The target is 4a-hydroxytetrahydrobiopterin dehydratase from Penicillium, possibly a single domain of it.

Target sequence: MASLDNLKASEGEDSSLLKEEIQRLVDTAGWQLQNGDEIQKTYHCRTWTKISDFFTGVATKCKEVNHHPKVILDYNSITFFWKTHSPPGLSQKDVHMADFCDAWAKVVKTVPAESAPTCSDA

Starting nanobody, numbered sequentially like the target: QVQLQESGGGLVQAGGSLRLSCAASGSSVRILIVGWYRQAPGKQRELVAVIGGLPIRYADSVKGRFTISRDNAKNTVYLQMDSLRPEDTAVYYCNAIGYSGGVYEYWGQGTQVTVSS

Predicted complex (target, then binder):
């Protein structure tokens, strides 16, 4: 269980509201809090095409919002890391993008990790 | 709770055009994604187009012929369908994914599009 006592809100944020939103993402949506200032989640897909589509959809939203993640693409998964660099910490943009990723996952039709192909299946 | 109402379907000749509308009502839910799906008889429902604030994706079969757009002031999403083909015949469904204390999916009832030869 990730500790929210270490949460580092970006300057100007309502810290209590942000804590509630991050708690929700951690408890109910499978996000993990790292270092108090970053949230991450990994999604799995059956095909590389769906991994690519996942990335492309989130990238389009990033252009709209002007907020960008660290991303790791693997053959059967994609991991997003959200944090705010200026001012440093977590912000409502990170929450918004996490919710968008979860919404986009429903369109892409991500699968549980155990249903994704292994390296030899690729 | 979001309610989605499709309109603009009907019968049209091949090569013609239709504009579908999807109006959202009934809630303070923040809509994150709106999409159009279609289902032809005997086929599975398939994605046609999807928009966040900007268009995100079109099915390959409709690229260059269909355009999705959103009017936030009217809470309405449009699908402009040009150069229609008989294989575009289907029930078209509006789909929305929104935030209200979590991420939820909503569907409209569908509107029939029939493209005659």
């Amino acid at each position: 269980m990730a500790s929210l006592d270490n949460l580092k809100a970006s300057e100007g944020e309502d810290s209590s509201l942000l804590k509630e939103e991050i708690q929700r993402l951690v408890d109910t949506a499978g996000w993990q809090l790292q270092n108090g200032d970053e949230i991450q989640k990994t999604y799995h897909c059956r095909t590389w095409t769906k991994i690519s589509d996942f990335f492309t959809g989130v990238a389009t939203k990033c252009k709209e919002v002007n907020h960008h993640p660290k991303v790791i693409l693997d053959y059967n998964s994609i991991t997003f890391f959200w944090k705010t660099h200026s001012p440093p910490g977590l912000s409502q943009k990170d929450v918004h993008m996490a919710d968008f990723c979860d919404a986009w996952a429903k369109v892409v039709k991500t699968v549980p990790a155990e249903s994704a192909p292994t390296c030899s299946d690729a | 709770q979001v309610q989605l109402q499709e309109s603009g379907g009907g019968l049209v000749q091949a090569g013609g055009s239709l504009r579908l509308s999807c109006a959202a009502s009934g809630s303070s839910v923040r809509i994150l994604i709106v999409g159009w799906y279609r289902q032809a008889p005997g086929k599975q429902r398939e994605l046609v187009a999807v928009i966040g604030g900007l268009p995100i994706r079109y099915a390959d079969s409709v690229k260059g012929r269909f355009t999705i757009s959103r009017d936030n002031a009217k809470n309405t999403v449009y699908l402009q369908m040009d150069s229609l083909r008989p294989e575009d015949t289907a029930v078209y469904y509006c789909n929305a994914i929104g935030y209200s204390g979590g991420v939820y999916e909503y569907w409209g009832q569908g509107t029939q599009v029939t493209v005659s030869s």

Every structure here is a prediction, and every binding outcome is inferred from those structures rather than measured.

The first mutant changes I to M at position 33 (CDR1), G to N at 53 (CDR2) and V to R at 103 (CDR3). I33 rests on the target's F100, A103, W104 and V107, the G53 backbone hydrogen-bonds to its E64, and V103 lies against its D99, D102, A103 and K106. Together the substitutions are expected to reduce affinity sharply. No reliable pose emerges, so crowding by the longer side chains is only a guess. The starting design remains the incumbent.

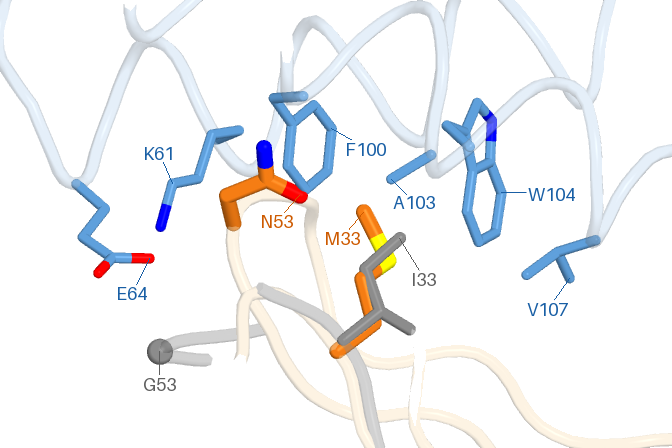
I to M at 33 and G to N at 53, overlaid on the earlier pose near target E64 and W104, with old side chains gray, new ones orange and target residues blue. These views use one predicted model apiece and draw its polar contacts as dashes; the discussion ignores those that don't recur across predictions.

Next come I to N at position 56 and R to T at 57, both in CDR2, and Y to W at 99 in CDR3. On the target, I56 touches G57, F100 and W104, R57 forms a salt bridge with D53, and Y99 hydrogen-bonds to R24. A large reduction in affinity is expected. The mutant cannot be placed with confidence, though giving up a nonpolar contact, a charge pair and a hydroxyl at once could plausibly be costly.

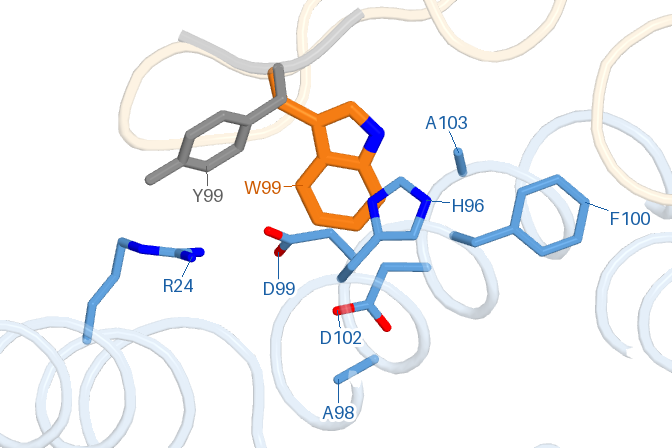
Y to W at 99, overlaid on the earlier pose beside target R24, H96 and D99.

Another mutant pairs I to L at position 56 with G to A at 98 (CDR3). I56 sits against the target's G57, F100 and W104, while G98 makes no lasting contact. This pair is expected to enhance affinity and becomes the incumbent. Leucine keeps those partners and adds the target's T60, and the binder's V50 reaches target V107. Alanine stays off the target but may stiffen its loop, so either substitution could be responsible.

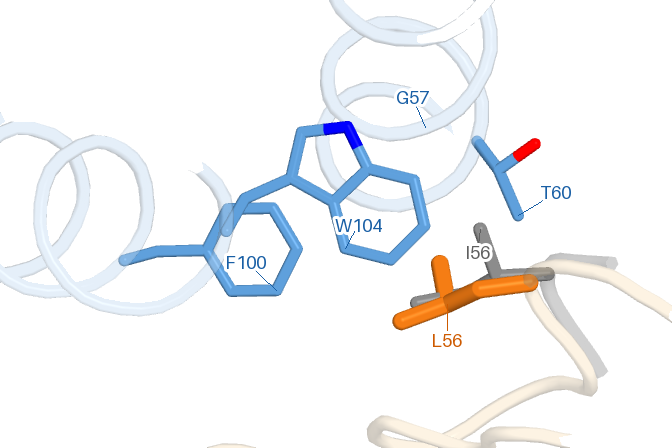
I to L at 56, among target G57, T60, F100 and W104.

L to I at position 32 (CDR1) is then combined with L to I at 56 and R to M at 57. L32 touches the target's D99 and A103, L56 its G57, T60, F100 and W104, and R57 pairs with its D53. Affinity is again expected to be enhanced, and all three are carried forward. I32 adds target F100, and M57 lies against D53 and W104. CDR2 resettles: I56 leaves the interface, P55 meets target G57, and the backbones of G52 and L54 hydrogen-bond to target K61 and E64, while G53 loses its bond. Better coverage of the aromatic rings may outweigh the lost salt bridge.

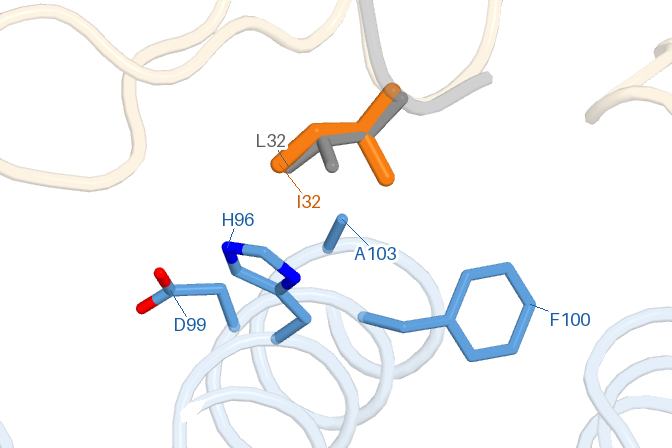
L to I at 32, near target H96, D99, F100 and A103.

The following mutant makes I to L at position 32 and M to R at 57, where the incumbent touches the target's D99, F100 and A103, and its D53 and W104, respectively. The reversal is expected to reduce affinity and is dropped. The salt bridge to D53 returns, but these positions lose F100 and W104, and the binder's G52 loses its bond to target K61. This supports I32 and M57 as a pair, without separating them.

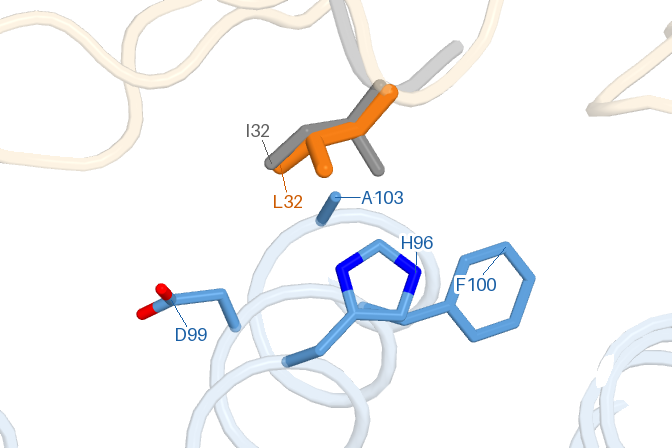
I to L at 32, beside target D99, F100 and A103.

R to I at position 30 (CDR1) comes with G to E at 101 (CDR3). R30 forms a salt bridge with the target's D99, and G101 only grazes its R24. Reduced affinity is expected. Isoleucine finds no stable partner, and glutamate forms no salt bridge with R24. The lost charge pair may matter, as may an unpartnered acid near the interface.

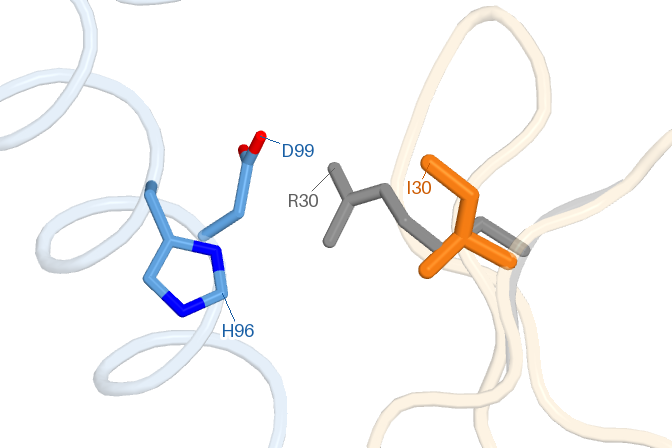
R to I at 30, near target H96 and D99.

Within CDR3, the next substitutions are Y to R at position 99 and G to P at 102. Y99 leans on and hydrogen-bonds to the target's R24, which G102 brushes. Affinity is expected to stay about level, so the incumbent stands. Arginine forms salt bridges with target E21 and D99 but lies close to the positive R24, and attraction and repulsion may cancel. Proline makes no steady contact.

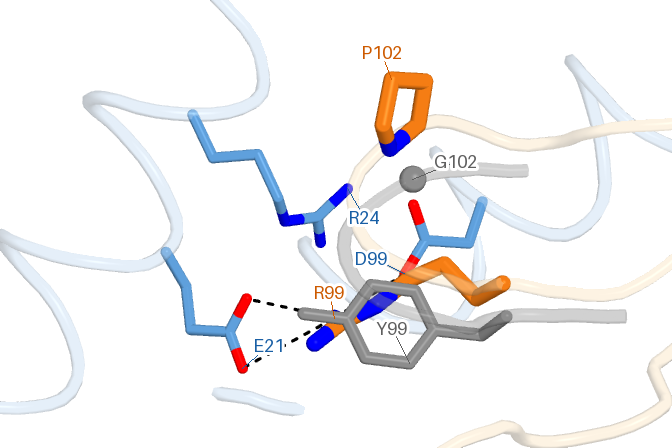
Y to R at 99 and G to P at 102, with target E21, R24 and D99.

G to Y at position 53 is tested alongside I to P at 97 (CDR3). G53 just reaches the target's E64, and I97 rests on its A103 and K106. This mutant is expected to reduce affinity greatly and yields no trustworthy pose. A bulky ring may not suit the CDR2 turn, and proline, which lacks a backbone NH, may distort the strand entering CDR3.

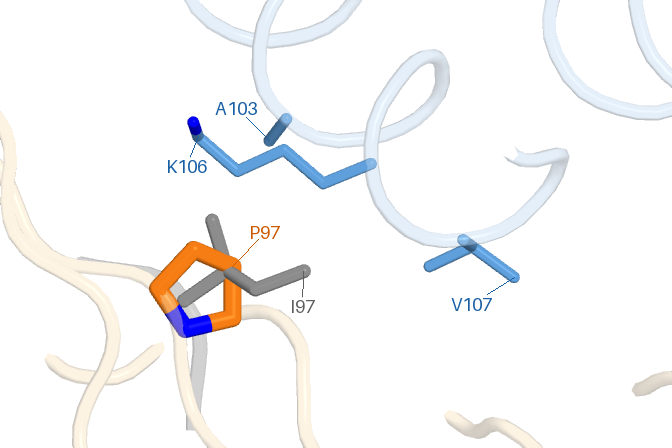
I to P at 97, overlaid on the earlier pose by target A103, K106 and V107.

Two nonpolar residues change next, V to I at position 50 (CDR2) and V to A at 103. V50 contacts the target's W104 and V107, and V103 its D99, D102 and A103. The expected result is a steep reduction in affinity. I50 retains only V107, the alanine retains only D102, and the binder's P55 slips off target K61. Both sites seem sensitive to size, although their effects cannot be separated.

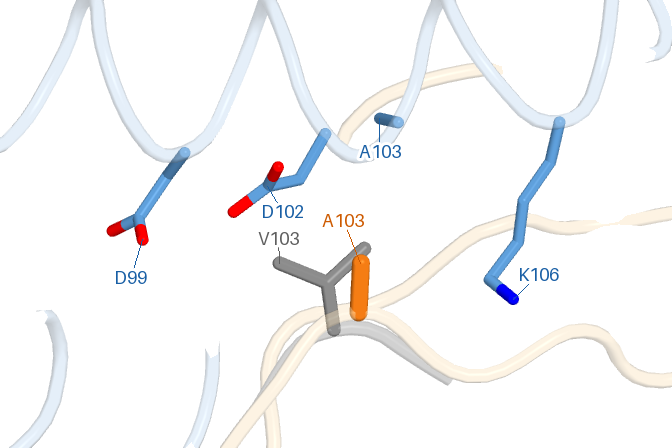
V to A at 103, facing target D99, D102, A103 and K106.

G to D at position 52 (CDR2) joins Y to W at 99. The G52 backbone hydrogen-bonds to the target's K61, and the Y99 side chain to its R24. These substitutions are expected to reduce affinity heavily. Aspartate gains a salt bridge with K61, but sits against target F100 and near the negative E64, which may push the loop away: the binder's L54 and P55 both lose contacts. Tryptophan touches target R24 and D99 without the hydrogen bond.

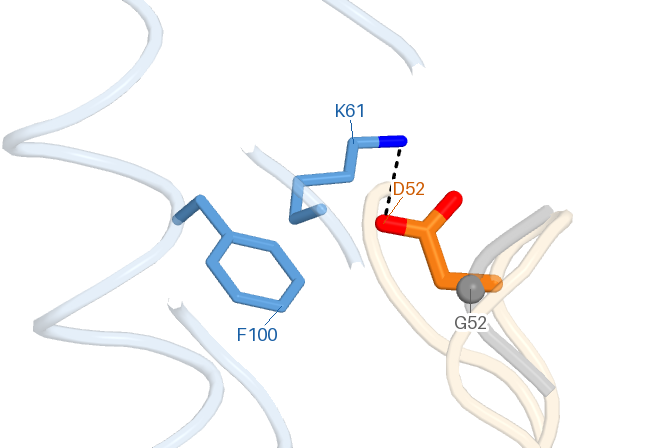
G to D at 52, next to target K61 and F100.

The next mutant carries I to V at position 32 and G to T at 101. I32 covers the target's D99, F100 and A103, whereas G101 skims its R24. Affinity is expected to be much reduced. Valine holds no steady contact, threonine still only skims R24, and the binder's Y99 no longer leans on that arginine. A shorter side chain at 32 is a plausible cause, though it is not tested alone.

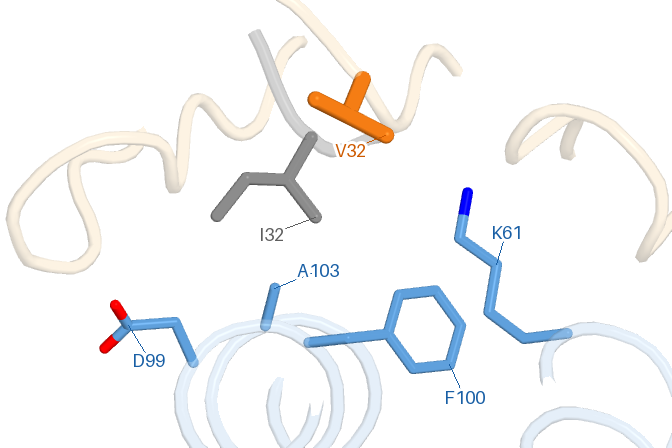
I to V at 32, near target D99, F100 and A103.

I to S at position 33 is paired with G to A at 52. I33 spans the target's F100, A103, W104 and V107, and G52 bonds to its K61 through the backbone. Little change in affinity is expected, and neither is kept. Serine scarcely reaches V107, while alanine preserves the backbone bond and settles against F100 and W104. Its methyl group may make up for some of the nonpolar contact lost at 33.

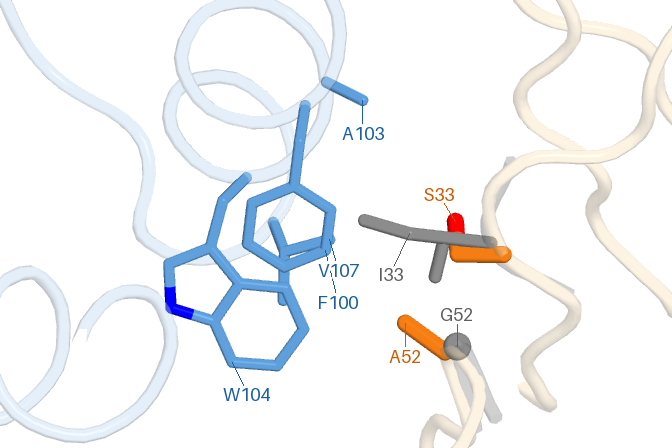
G to A at 52 and I to S at 33, around target F100, A103, W104 and V107.

CDR3 then receives I to L at position 97, Y to R at 99 and E to S at 105. I97 touches the target's A103 and K106, Y99 bonds to its R24, and E105 grazes its K106. The combination is expected to reduce affinity severely, and no dependable pose is found. Since arginine at 99 appears tolerated alongside proline at 102, suspicion leans toward the other two substitutions.

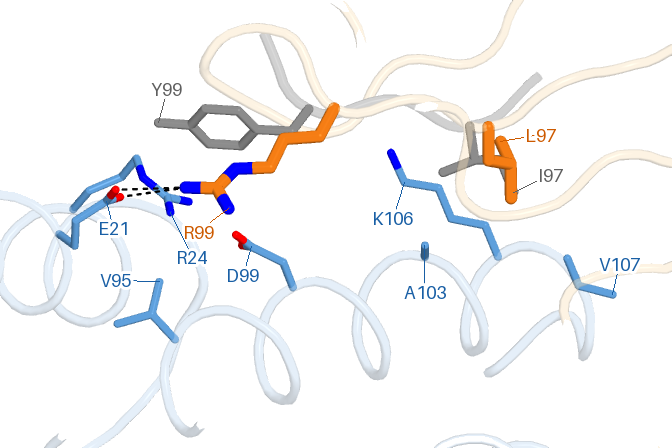
Y to R at 99 and I to L at 97, with target E21, R24, A103 and K106.

In CDR1, I to V at position 32 accompanies I to D at 33. Between them, these isoleucines cover the target's D99, F100, A103, W104 and V107. A major reduction in affinity is expected. The pose shifts, with valine on F100 and A103, aspartate on V107 alone, and the CDR2 backbone bonds to target K61 and E64 gone. A charge is probably hard to accommodate on this nonpolar patch, though valine may share the blame.

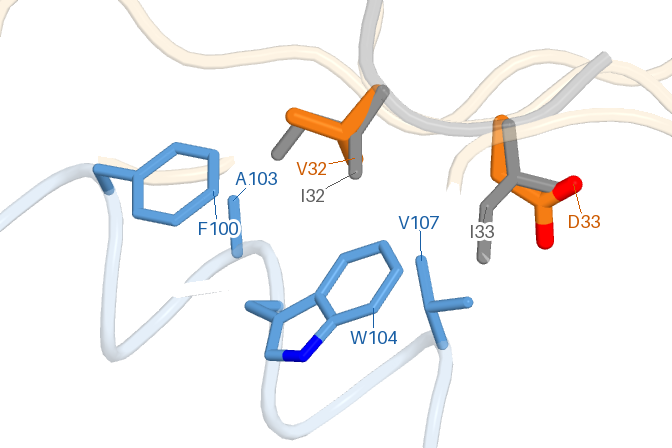
I to V at 32 and I to D at 33, with the old binder overlaid on the new pose near target F100, A103, W104 and V107.

V to L at position 34 (CDR1) is combined with G to A at 52. V34 has no persistent target contact, and the G52 backbone bonds to the target's K61. This mutant is expected to enhance affinity and takes over as the incumbent. Alanine keeps the bond and meets target F100, which the binder's I33 and P55 relinquish. A small methyl group plausibly suits the space beside that ring, but leucine, still off the target, could help from within the fold.

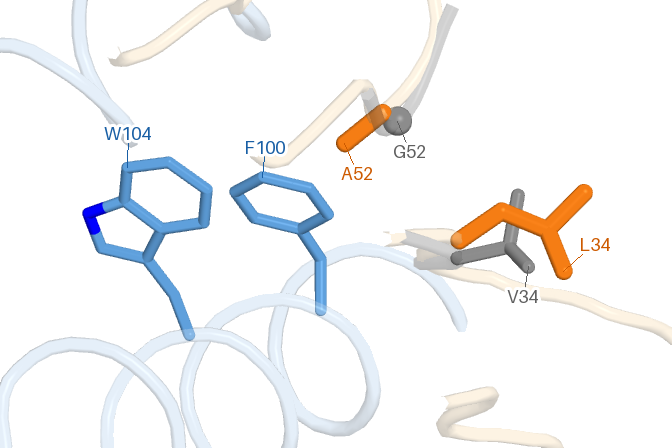
G to A at 52 and V to L at 34, with target F100 and W104.

Then come I to Q at position 33, P to T at 55 (CDR2) and Y to H at 99. I33 touches the target's A103, W104 and V107, P55 its G57, T60 and K61, and Y99 its R24, with a hydrogen bond to E21. Affinity is expected to be strongly reduced. Glutamine keeps only A103, and histidine only the E21 bond. Threonine bonds to the G57 backbone and touches F100 and W104, but the binder's A52 loses its bond to K61. Thinner nonpolar packing and a rearranged CDR2 may both contribute.

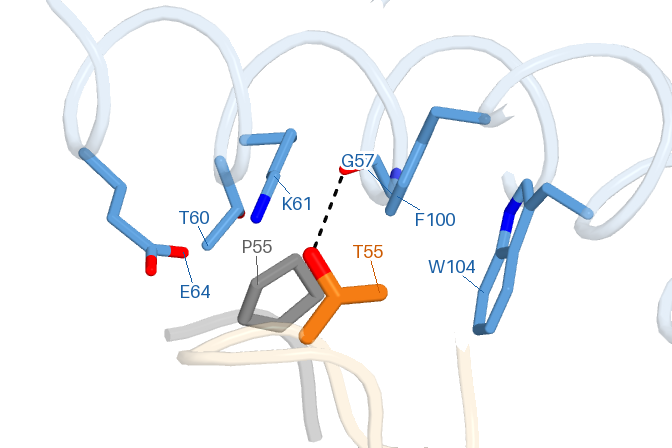
P to T at 55, near target G57, T60, K61, F100 and W104.

R to H at position 30 arrives with G to L at 101. R30 pairs with the target's D99, and G101 lightly touches its R24. Affinity is expected to remain essentially unchanged, and the incumbent stays. Histidine makes no lasting contact, and leucine still only brushes R24. The salt bridge therefore looks dispensable here, suggesting that its loss alone may not explain the earlier result at these positions.

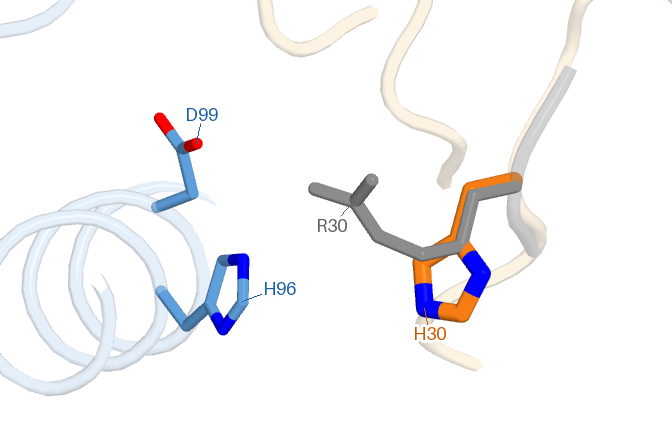
R to H at 30, beside target H96 and D99.

A further mutant has I to F at position 33 and G to S at 53. I33 lies on the target's A103, W104 and V107, and G53 grazes its K61 and E64. The pair is expected to reduce affinity substantially. Phenylalanine adds F100 and serine hydrogen-bonds to E64, yet the binder's I32, V50 and A52 lose their contacts with target F100, W104 and K61, respectively. The added bulk may displace these neighbors.

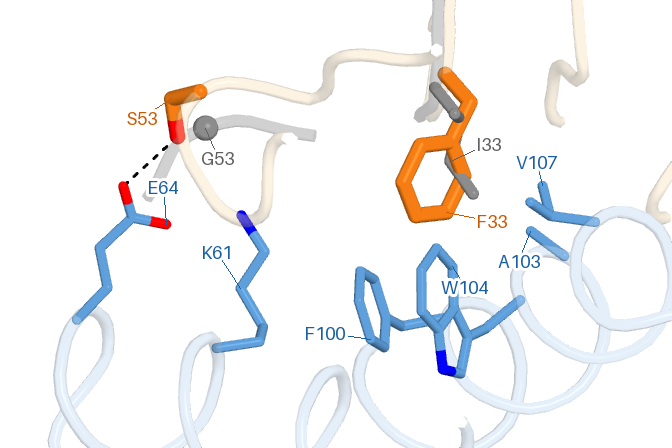
I to F at 33 and G to S at 53, near target K61, E64, F100 and W104.

The best design overall carries L to I at position 32, V to L at 34, G to A at 52, R to M at 57 and G to A at 98. Its interface is modelled with confidence, and the substitutions are expected to enhance affinity greatly over the start.

Final sequence: QVQLQESGGGLVQAGGSLRLSCAASGSSVRIIILGWYRQAPGKQRELVAVIAGLPIMYADSVKGRFTISRDNAKNTVYLQMDSLRPEDTAVYYCNAIAYSGGVYEYWGQGTQVTVSS

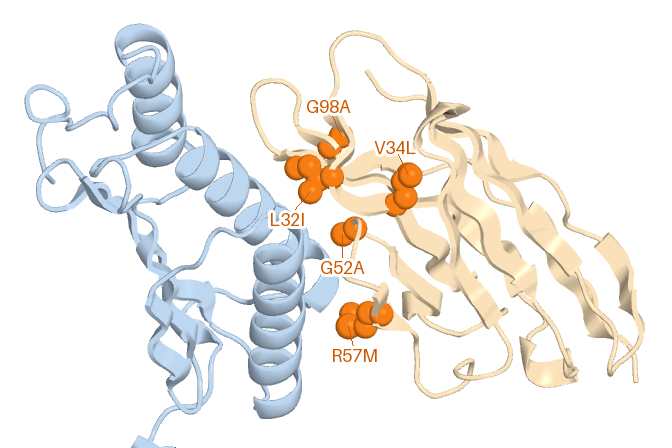
The whole final complex, with the target pale blue, the binder pale orange and side chains that differ from the start as orange spheres.

The predictions favor close nonpolar packing on the target's helical F100, A103, W104 and V107, supplied by isoleucine at binder positions 32 and 33, valine at 50, alanine at 52 and methionine at 57. I97 and V103 of the binder extend this coverage along the same helix. In CDR2, the favored arrangement keeps G53 and P55, with backbone hydrogen bonds from positions 52 and 54 to the target's K61 and E64. Position 99 suits a side chain able to bond with target E21 or R24, such as tyrosine or arginine.

Salt bridges appear less valuable than fit. The predictions argue against acids at binder positions 33 and 52, larger residues at 33, 50 and 53, smaller ones at 32 and 103, and tryptophan at 99. Since every mutant combines substitutions, each of these preferences remains an inference.